The target was a DUF4625 domain-containing protein from Alistipes.

Target sequence: MKKWFLFLIFIACAIPSCELKEVGPEQTTFPVITDEGATIEDGGRVSSVQKVYVQANISNQYGAFYAQVKYDVKWTDKNGVEHTEQKSTNAYYFKATSDTVFYEAIIPAQKAGSTVYWLIVVTNENGLSSVTEAQQYSVYAI

Starting antibody Fv, with the heavy chain (HC) and light chain (LC) each numbered sequentially: VH: QVQLQQSGDDLVKPGASVKLSCKASGYTFTDFSIDWIKQRPGQGLEWIGRIQAKNGYTYYNEIFKGKATLTVDISSSTAYIQLSSLSSEDSAVYFCARDLPDQLGPGYWGQGTSVTVSS VL: DIQMTQSPASLSASVGETVTITCRTSGDSYDFLAWYQQKQGKSPQLLVYNVYTLADGVPSRFSGSGSVTQYTLKISSLQPEDFGNYYCQHISILTDTFGGGTKVEIK

Every structure and binding outcome here came from prediction, and none from measurement.

## Step 1: LC 32

As a result of LC Phe32Met, predicted affinity fell sharply. In the parent, our best design so far, this CDR-L1 ring rested against target Val121 and Val131. The variant had no reliable pose, which suggested that flexible methionine could not replace a flat ring on that greasy patch. We kept the parent.

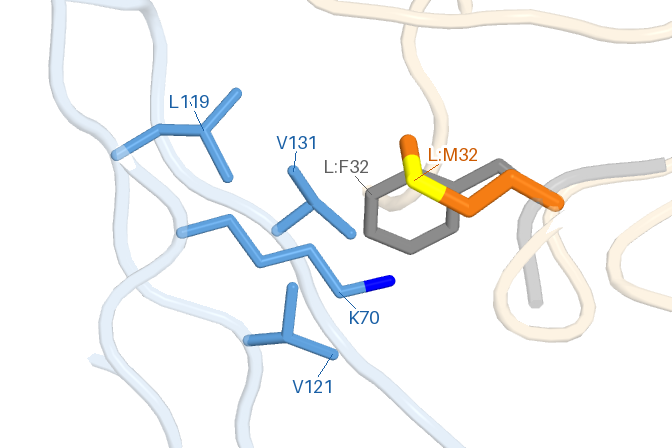
LC Phe32Met is shown near target Val121 and Val131, with the old side chain gray, the new one orange and target residues blue. Here and below, any dashes link polar atoms that lie close in one sampled model; only those that persist from model to model count as bonds in the text.

## Step 2: LC 32, 92 and 93

The LC Phe32Tyr + Ser92Val + Ile93Val variant was predicted to bind far worse, and was dropped. In CDR-L3, Ser92 had only grazed target Gln86, but Ile93 had spanned target Lys70 to Asp72 and Tyr117 to Leu119. No dependable pose emerged. A hydroxyl near the target's valines or a shorter side chain at 93 could have been responsible.

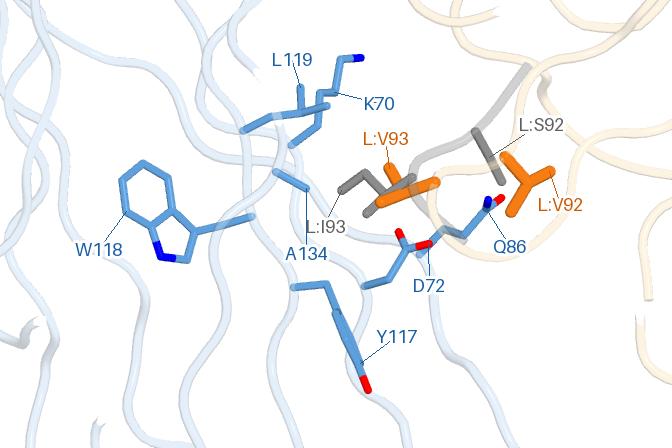
LC Ile93Val + Ser92Val, laid onto the parent's pose, appear near target Lys70, Asp72, Gln86 and Tyr117 to Leu119.

## Step 3: HC 32 and LC 31

Against the target, HC Phe32His + LC Asp31Phe performed far better than the parent in the prediction. HC 32, in CDR-H1, just brushed target Glu133 before and after. LC Asp31 had made no steady contact, whereas phenylalanine lay against target Lys70 and Leu119. Covering that leucine and the lysine's hydrocarbon stem was the likelier source of the gain, though neither mutation was tested alone. Both went into the new parent.

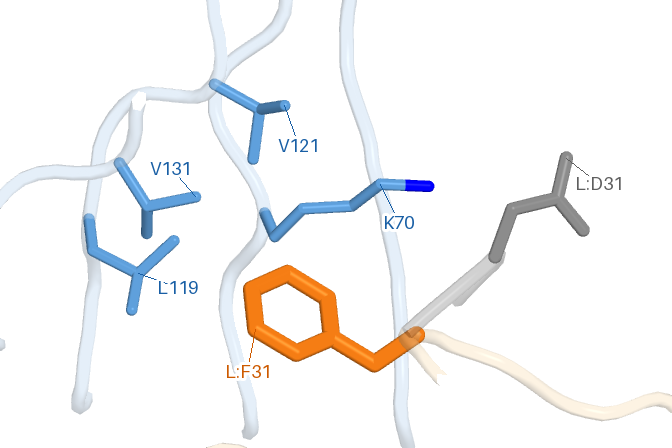
LC Asp31Phe is shown with target Lys70, Leu119, Val121 and Val131.

## Step 4: LC 30 and 31

The LC Tyr30Glu + Phe31Glu variant was expected to bind less tightly than the parent. Tyr30 had leaned on target Lys70 and Gln86 and hydrogen-bonded to Asp72. Glu30 only skimmed target Gln68 and Lys70, and Glu31 lost steady contact. Acids apparently made poor substitutes for these rings, even with a lysine nearby, and the parent stayed.

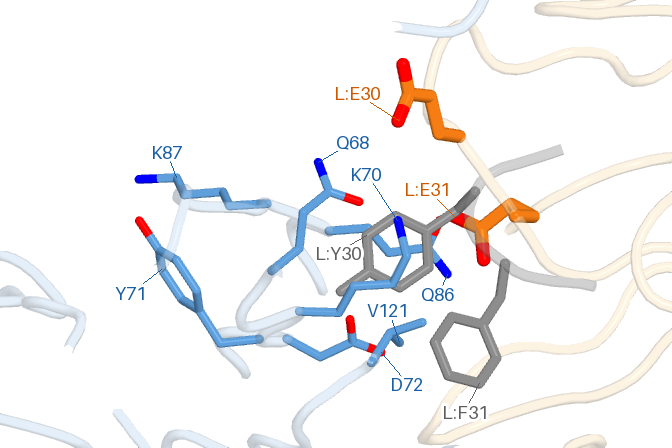
LC Tyr30Glu + Phe31Glu are shown near target Gln68, Lys70, Asp72 and Gln86.

## Step 5: LC 91 and 95

With LC Ile91Val + Thr95Lys, computed affinity decreased, so we discarded both. Neither CDR-L3 position touched the target steadily, before or after, and HC Gln52 even gained a hydrogen bond to target Glu133. The contacts did not explain the loss.

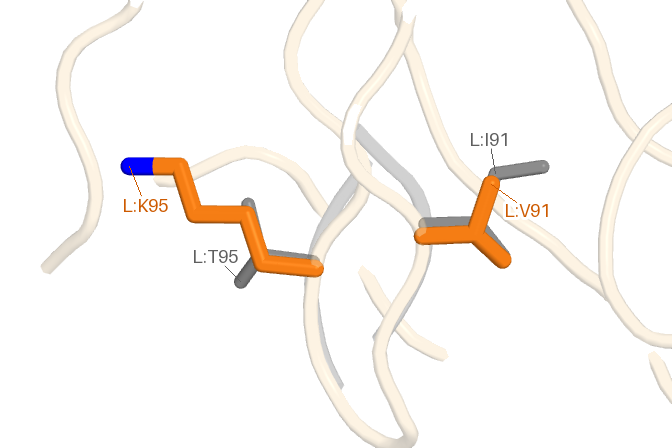
LC Ile91Val + Thr95Lys are shown with no target residue close enough to draw.

## Step 6: HC 57, LC 31 and 92

HC Tyr57Phe + LC Phe31Met + LC Ser92Asp was modelled as binding much more weakly, and was rejected. Tyr57, in CDR-H2, had touched target Asp42 and Gln136 and hydrogen-bonded to Asp42. Phe57 and Met31 made no steady contact, and Asp92 now grazed target Phe94 and Lys95 instead of Gln86.

The pose had shifted, also costing HC Gln52 its packing against target Glu133 and HC Lys65 its salt bridge to target Glu82. We could not single out one mutation as the cause.

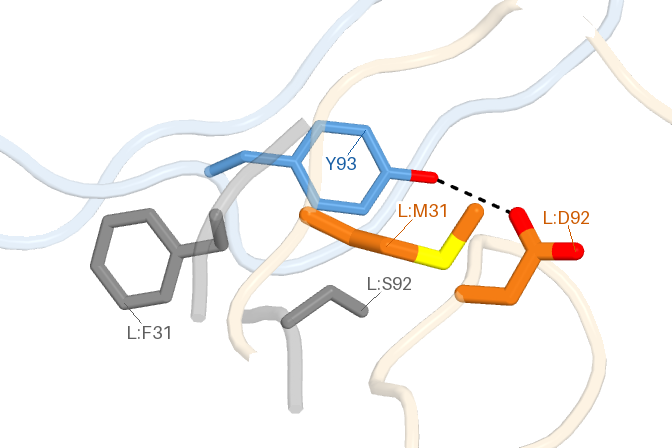
LC Phe31Met + Ser92Asp are shown near target Tyr93, with the parent laid onto the new pose.

## Step 7: HC 101 and 102, LC 52

HC Pro101Asp + HC Asp102Gly + LC Tyr52Val outperformed the parent in the model, and all three were carried forward. HC 101 and LC 52 had no steady target contact in either form. In CDR-H3, Gly102 gave up the aspartate's contact with target Ser130 but kept the backbone-to-backbone hydrogen bond with Val131. That bond needed no side chain. The loop may have settled more comfortably, but the contacts left the gain unexplained.

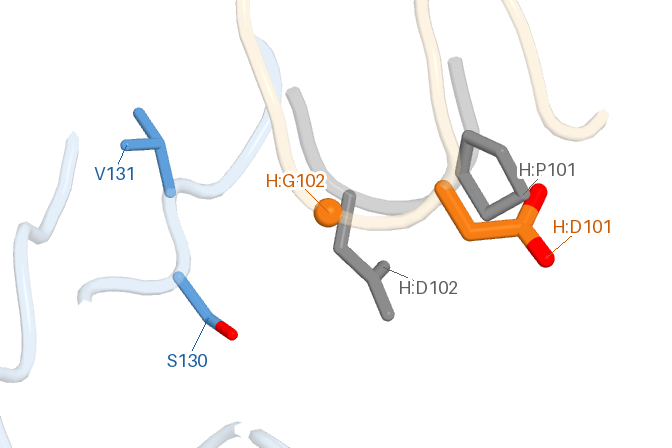
HC Asp102Gly + Pro101Asp are shown beside target Ser130 and Val131.

## Step 8: HC 106, LC 32 and 91

We expected HC Pro106Leu + LC Phe32Met + LC Ile91Pro to bind far less tightly, and kept the parent. HC 106 and LC 91 made no steady contact either way. The pose moved, and Met32 hardly reached target Val121 and Val131. That echoed step 1, although removing one loop proline and adding another may also have mattered.

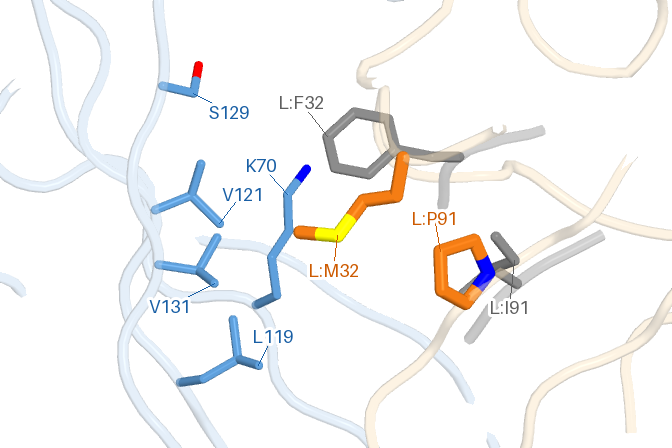
LC Phe32Met + Ile91Pro are shown with target Leu119, Val121 and Val131.

## Step 9: HC 57 and 59

After HC Tyr57Arg + Tyr59Phe, predicted affinity held about level. Arg57 replaced the hydrogen bond to target Asp42 with a salt bridge, and both touched and hydrogen-bonded to Gln136. Phe59 sat against target Tyr117 as the tyrosine had, so its hydroxyl seemed dispensable. With no clear gain, the parent remained.

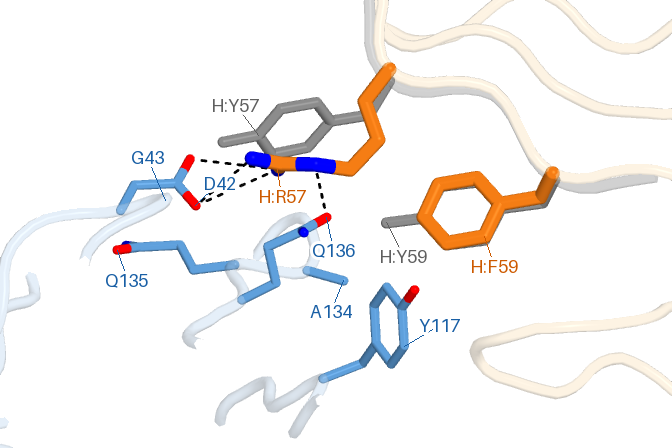
HC Tyr57Arg + Tyr59Phe are shown with target Asp42, Tyr117 and Gln136.

## Step 10: HC 52 and LC 29

The HC Gln52Lys + LC Ser29Val variant was predicted to bind worse, and we set it aside. Lys52 retained the glutamine's contact with target Glu133 and hydrogen bond to the Ala134 backbone, adding a salt bridge to Asp42. LC 29 stayed out of steady contact. Elsewhere, HC Tyr57 reached target Gly43, while LC Phe31 lost target Lys70. Perhaps the salt bridge did not repay that loss or the cost of taking a charge out of water.

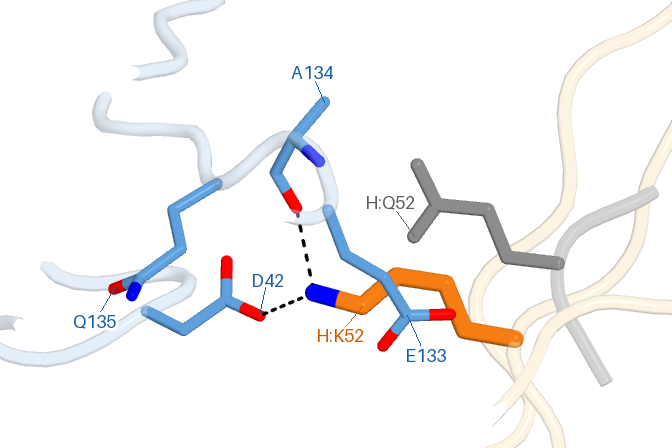
HC Gln52Lys is shown with target Asp42, Glu133 and Ala134.

## Step 11: HC 104 and LC 30

In the prediction, HC Leu104Ile + LC Tyr30Leu performed on par with the parent, which we retained. Leu104 had nestled against target Leu119 and Val131, and isoleucine only brushed them. Leu30 lost the tyrosine's steady contacts, including the hydrogen bond to target Asp72. Those contacts were apparently not essential, so losing the Tyr30 ring was unlikely to explain step 4 alone.

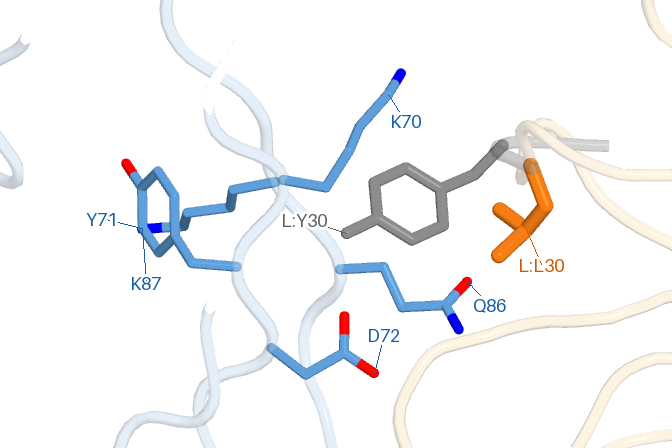
LC Tyr30Leu is shown near target Lys70, Asp72 and Gln86.

## Step 12: HC 57 and LC 31

HC Tyr57Gln + LC Phe31Trp was predicted to bind much less tightly than the parent, and went no further. Gln57 lost target Asp42 and only grazed Gln136. Trp31 made no steady contact, and LC Ile93 lost its hold on target Lys70, Tyr71 and Asp72. The larger ring may have fitted poorly and disturbed CDR-L3, though the HC mutation could have shared the blame.

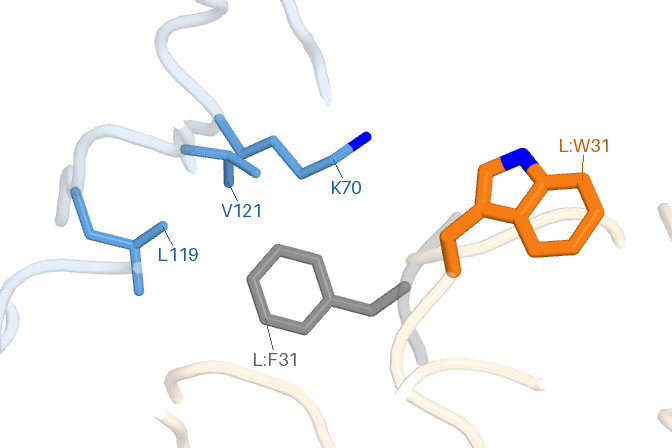
LC Phe31Trp is shown near target Lys70, Leu119 and Val121.

## Step 13: HC 103

HC Gln103Val lowered the computed affinity, so glutamine stayed. This CDR-H3 residue had hydrogen-bonded to the backbone of target Ser129, while valine, short and nonpolar, made no steady contact. LC Thr53 picked up a contact with target Phe30, apparently without compensating. As a lone mutation, this pointed fairly directly to the value of that hydrogen bond.

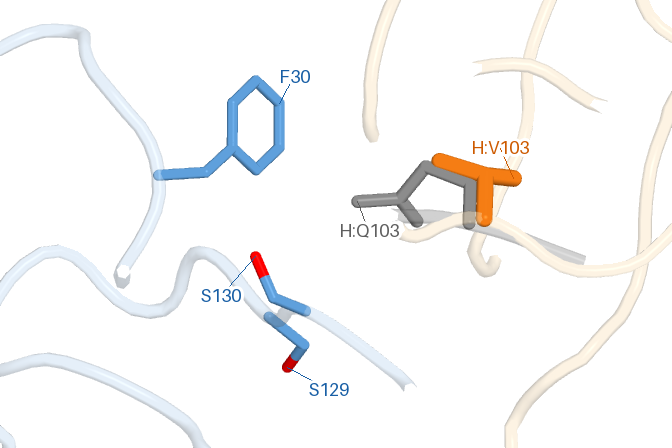
HC Gln103Val is shown with target Phe30, Ser129 and Ser130.

## Step 14: LC 32, 49 and 93

The LC Phe32Val + Tyr49Phe + Ile93Val variant was expected to bind far worse, and was not kept. Val32 no longer held target Val121 and Val131. Framework residue 49 still lay against target Phe30, and Val93 kept the isoleucine's contacts except target Tyr71. LC Leu94 gained a backbone hydrogen bond to target Asp72, while HC Gln52 lost its packing against target Glu133. Given step 1, the missing ring at 32 was the main suspect.

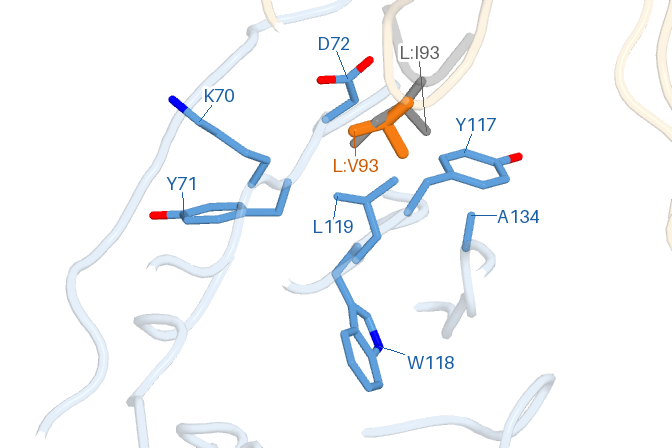
LC Ile93Val is shown among target Lys70 to Asp72 and Tyr117 to Leu119.

## Step 15: LC 31, 32 and 94

LC Phe31Ile + Phe32Arg + Leu94Lys fared far worse than the parent in the model, and was dropped. No trustworthy pose remained. Both CDR-L1 phenylalanines were gone, as was the leucine that had touched target Asp72, Thr84 and Tyr117. Placing charges against largely nonpolar surfaces plausibly added to the damage.

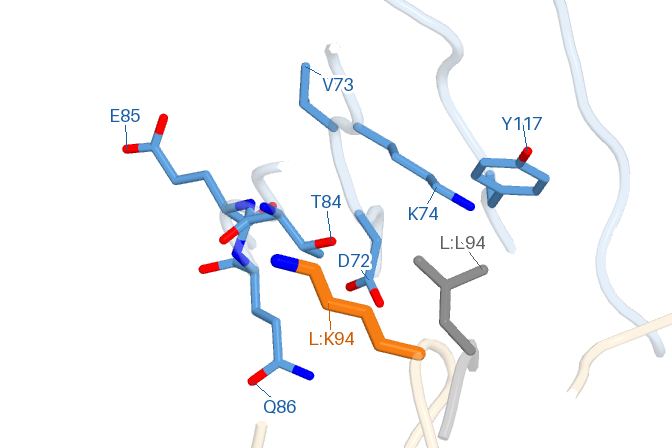
LC Leu94Lys, laid onto the parent's pose, appears near target Asp72, Lys74, Thr84 and Tyr117.

## Step 16: HC 99

The HC Asp99Ala variant was expected to bind more tightly, and became the parent. Neither side chain made steady target contact, and packing was lost between HC Gln52 and target Glu133 and between HC Tyr57 and target Asp42. However, this CDR-H3 aspartate had sat near target Glu133 in the starting design, so removing it may have eased lingering repulsion.

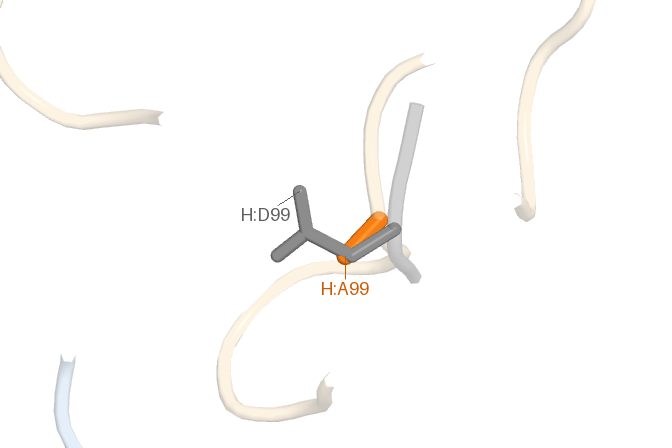
HC Asp99Ala is shown with no target residue close enough to draw.

## What this target wanted

The best design carried HC Phe32His + Asp99Ala + Pro101Asp + Asp102Gly and LC Asp31Phe + Tyr52Val. It had a confidently modelled interface and was predicted to bind far better than the start.

Final sequence: VH: QVQLQQSGDDLVKPGASVKLSCKASGYTFTDHSIDWIKQRPGQGLEWIGRIQAKNGYTYYNEIFKGKATLTVDISSSTAYIQLSSLSSEDSAVYFCARALDGQLGPGYWGQGTSVTVSS VL: DIQMTQSPASLSASVGETVTITCRTSGDSYFFLAWYQQKQGKSPQLLVYNVVTLADGVPSRFSGSGSVTQYTLKISSLQPEDFGNYYCQHISILTDTFGGGTKVEIK

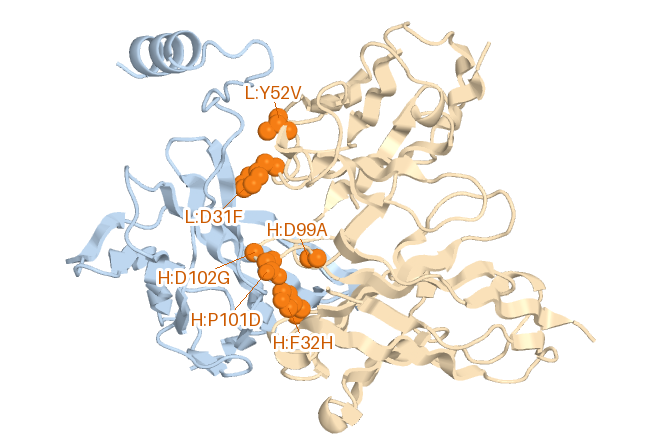
The whole final complex is shown with the target pale blue, the binder pale orange and side chains that differ from the start as orange spheres.

The predictions favored nonpolar cover for the target's strands, above all LC Phe32 on target Val121 and Val131. LC Ile93 and Leu94 covered the area around target Asp72 and Tyr117, though neither was tested alone. Phenylalanine was also favored at LC 31, although its contacts were not steady in the final model. LC 30 and HC 104 tolerated a joint change to other nonpolar residues.

Around that core, the predictions favored hydrogen bonds: HC Gln103 to the target Ser129 backbone, the HC Gly102 backbone to target Val131, HC Ser33 to target Glu133, and HC Gln52 to the target Ala134 backbone. They preferred alanine to aspartate at HC 99, accepted tyrosine or arginine at HC 57 near target Asp42 and Gln136, and accepted either tyrosine or phenylalanine at HC 59 against target Tyr117.

The predictions argued against replacing LC Phe32, putting acids at LC 30 and 31 together, losing the polar reach of HC 103, or assuming that an extra salt bridge would raise the predicted affinity.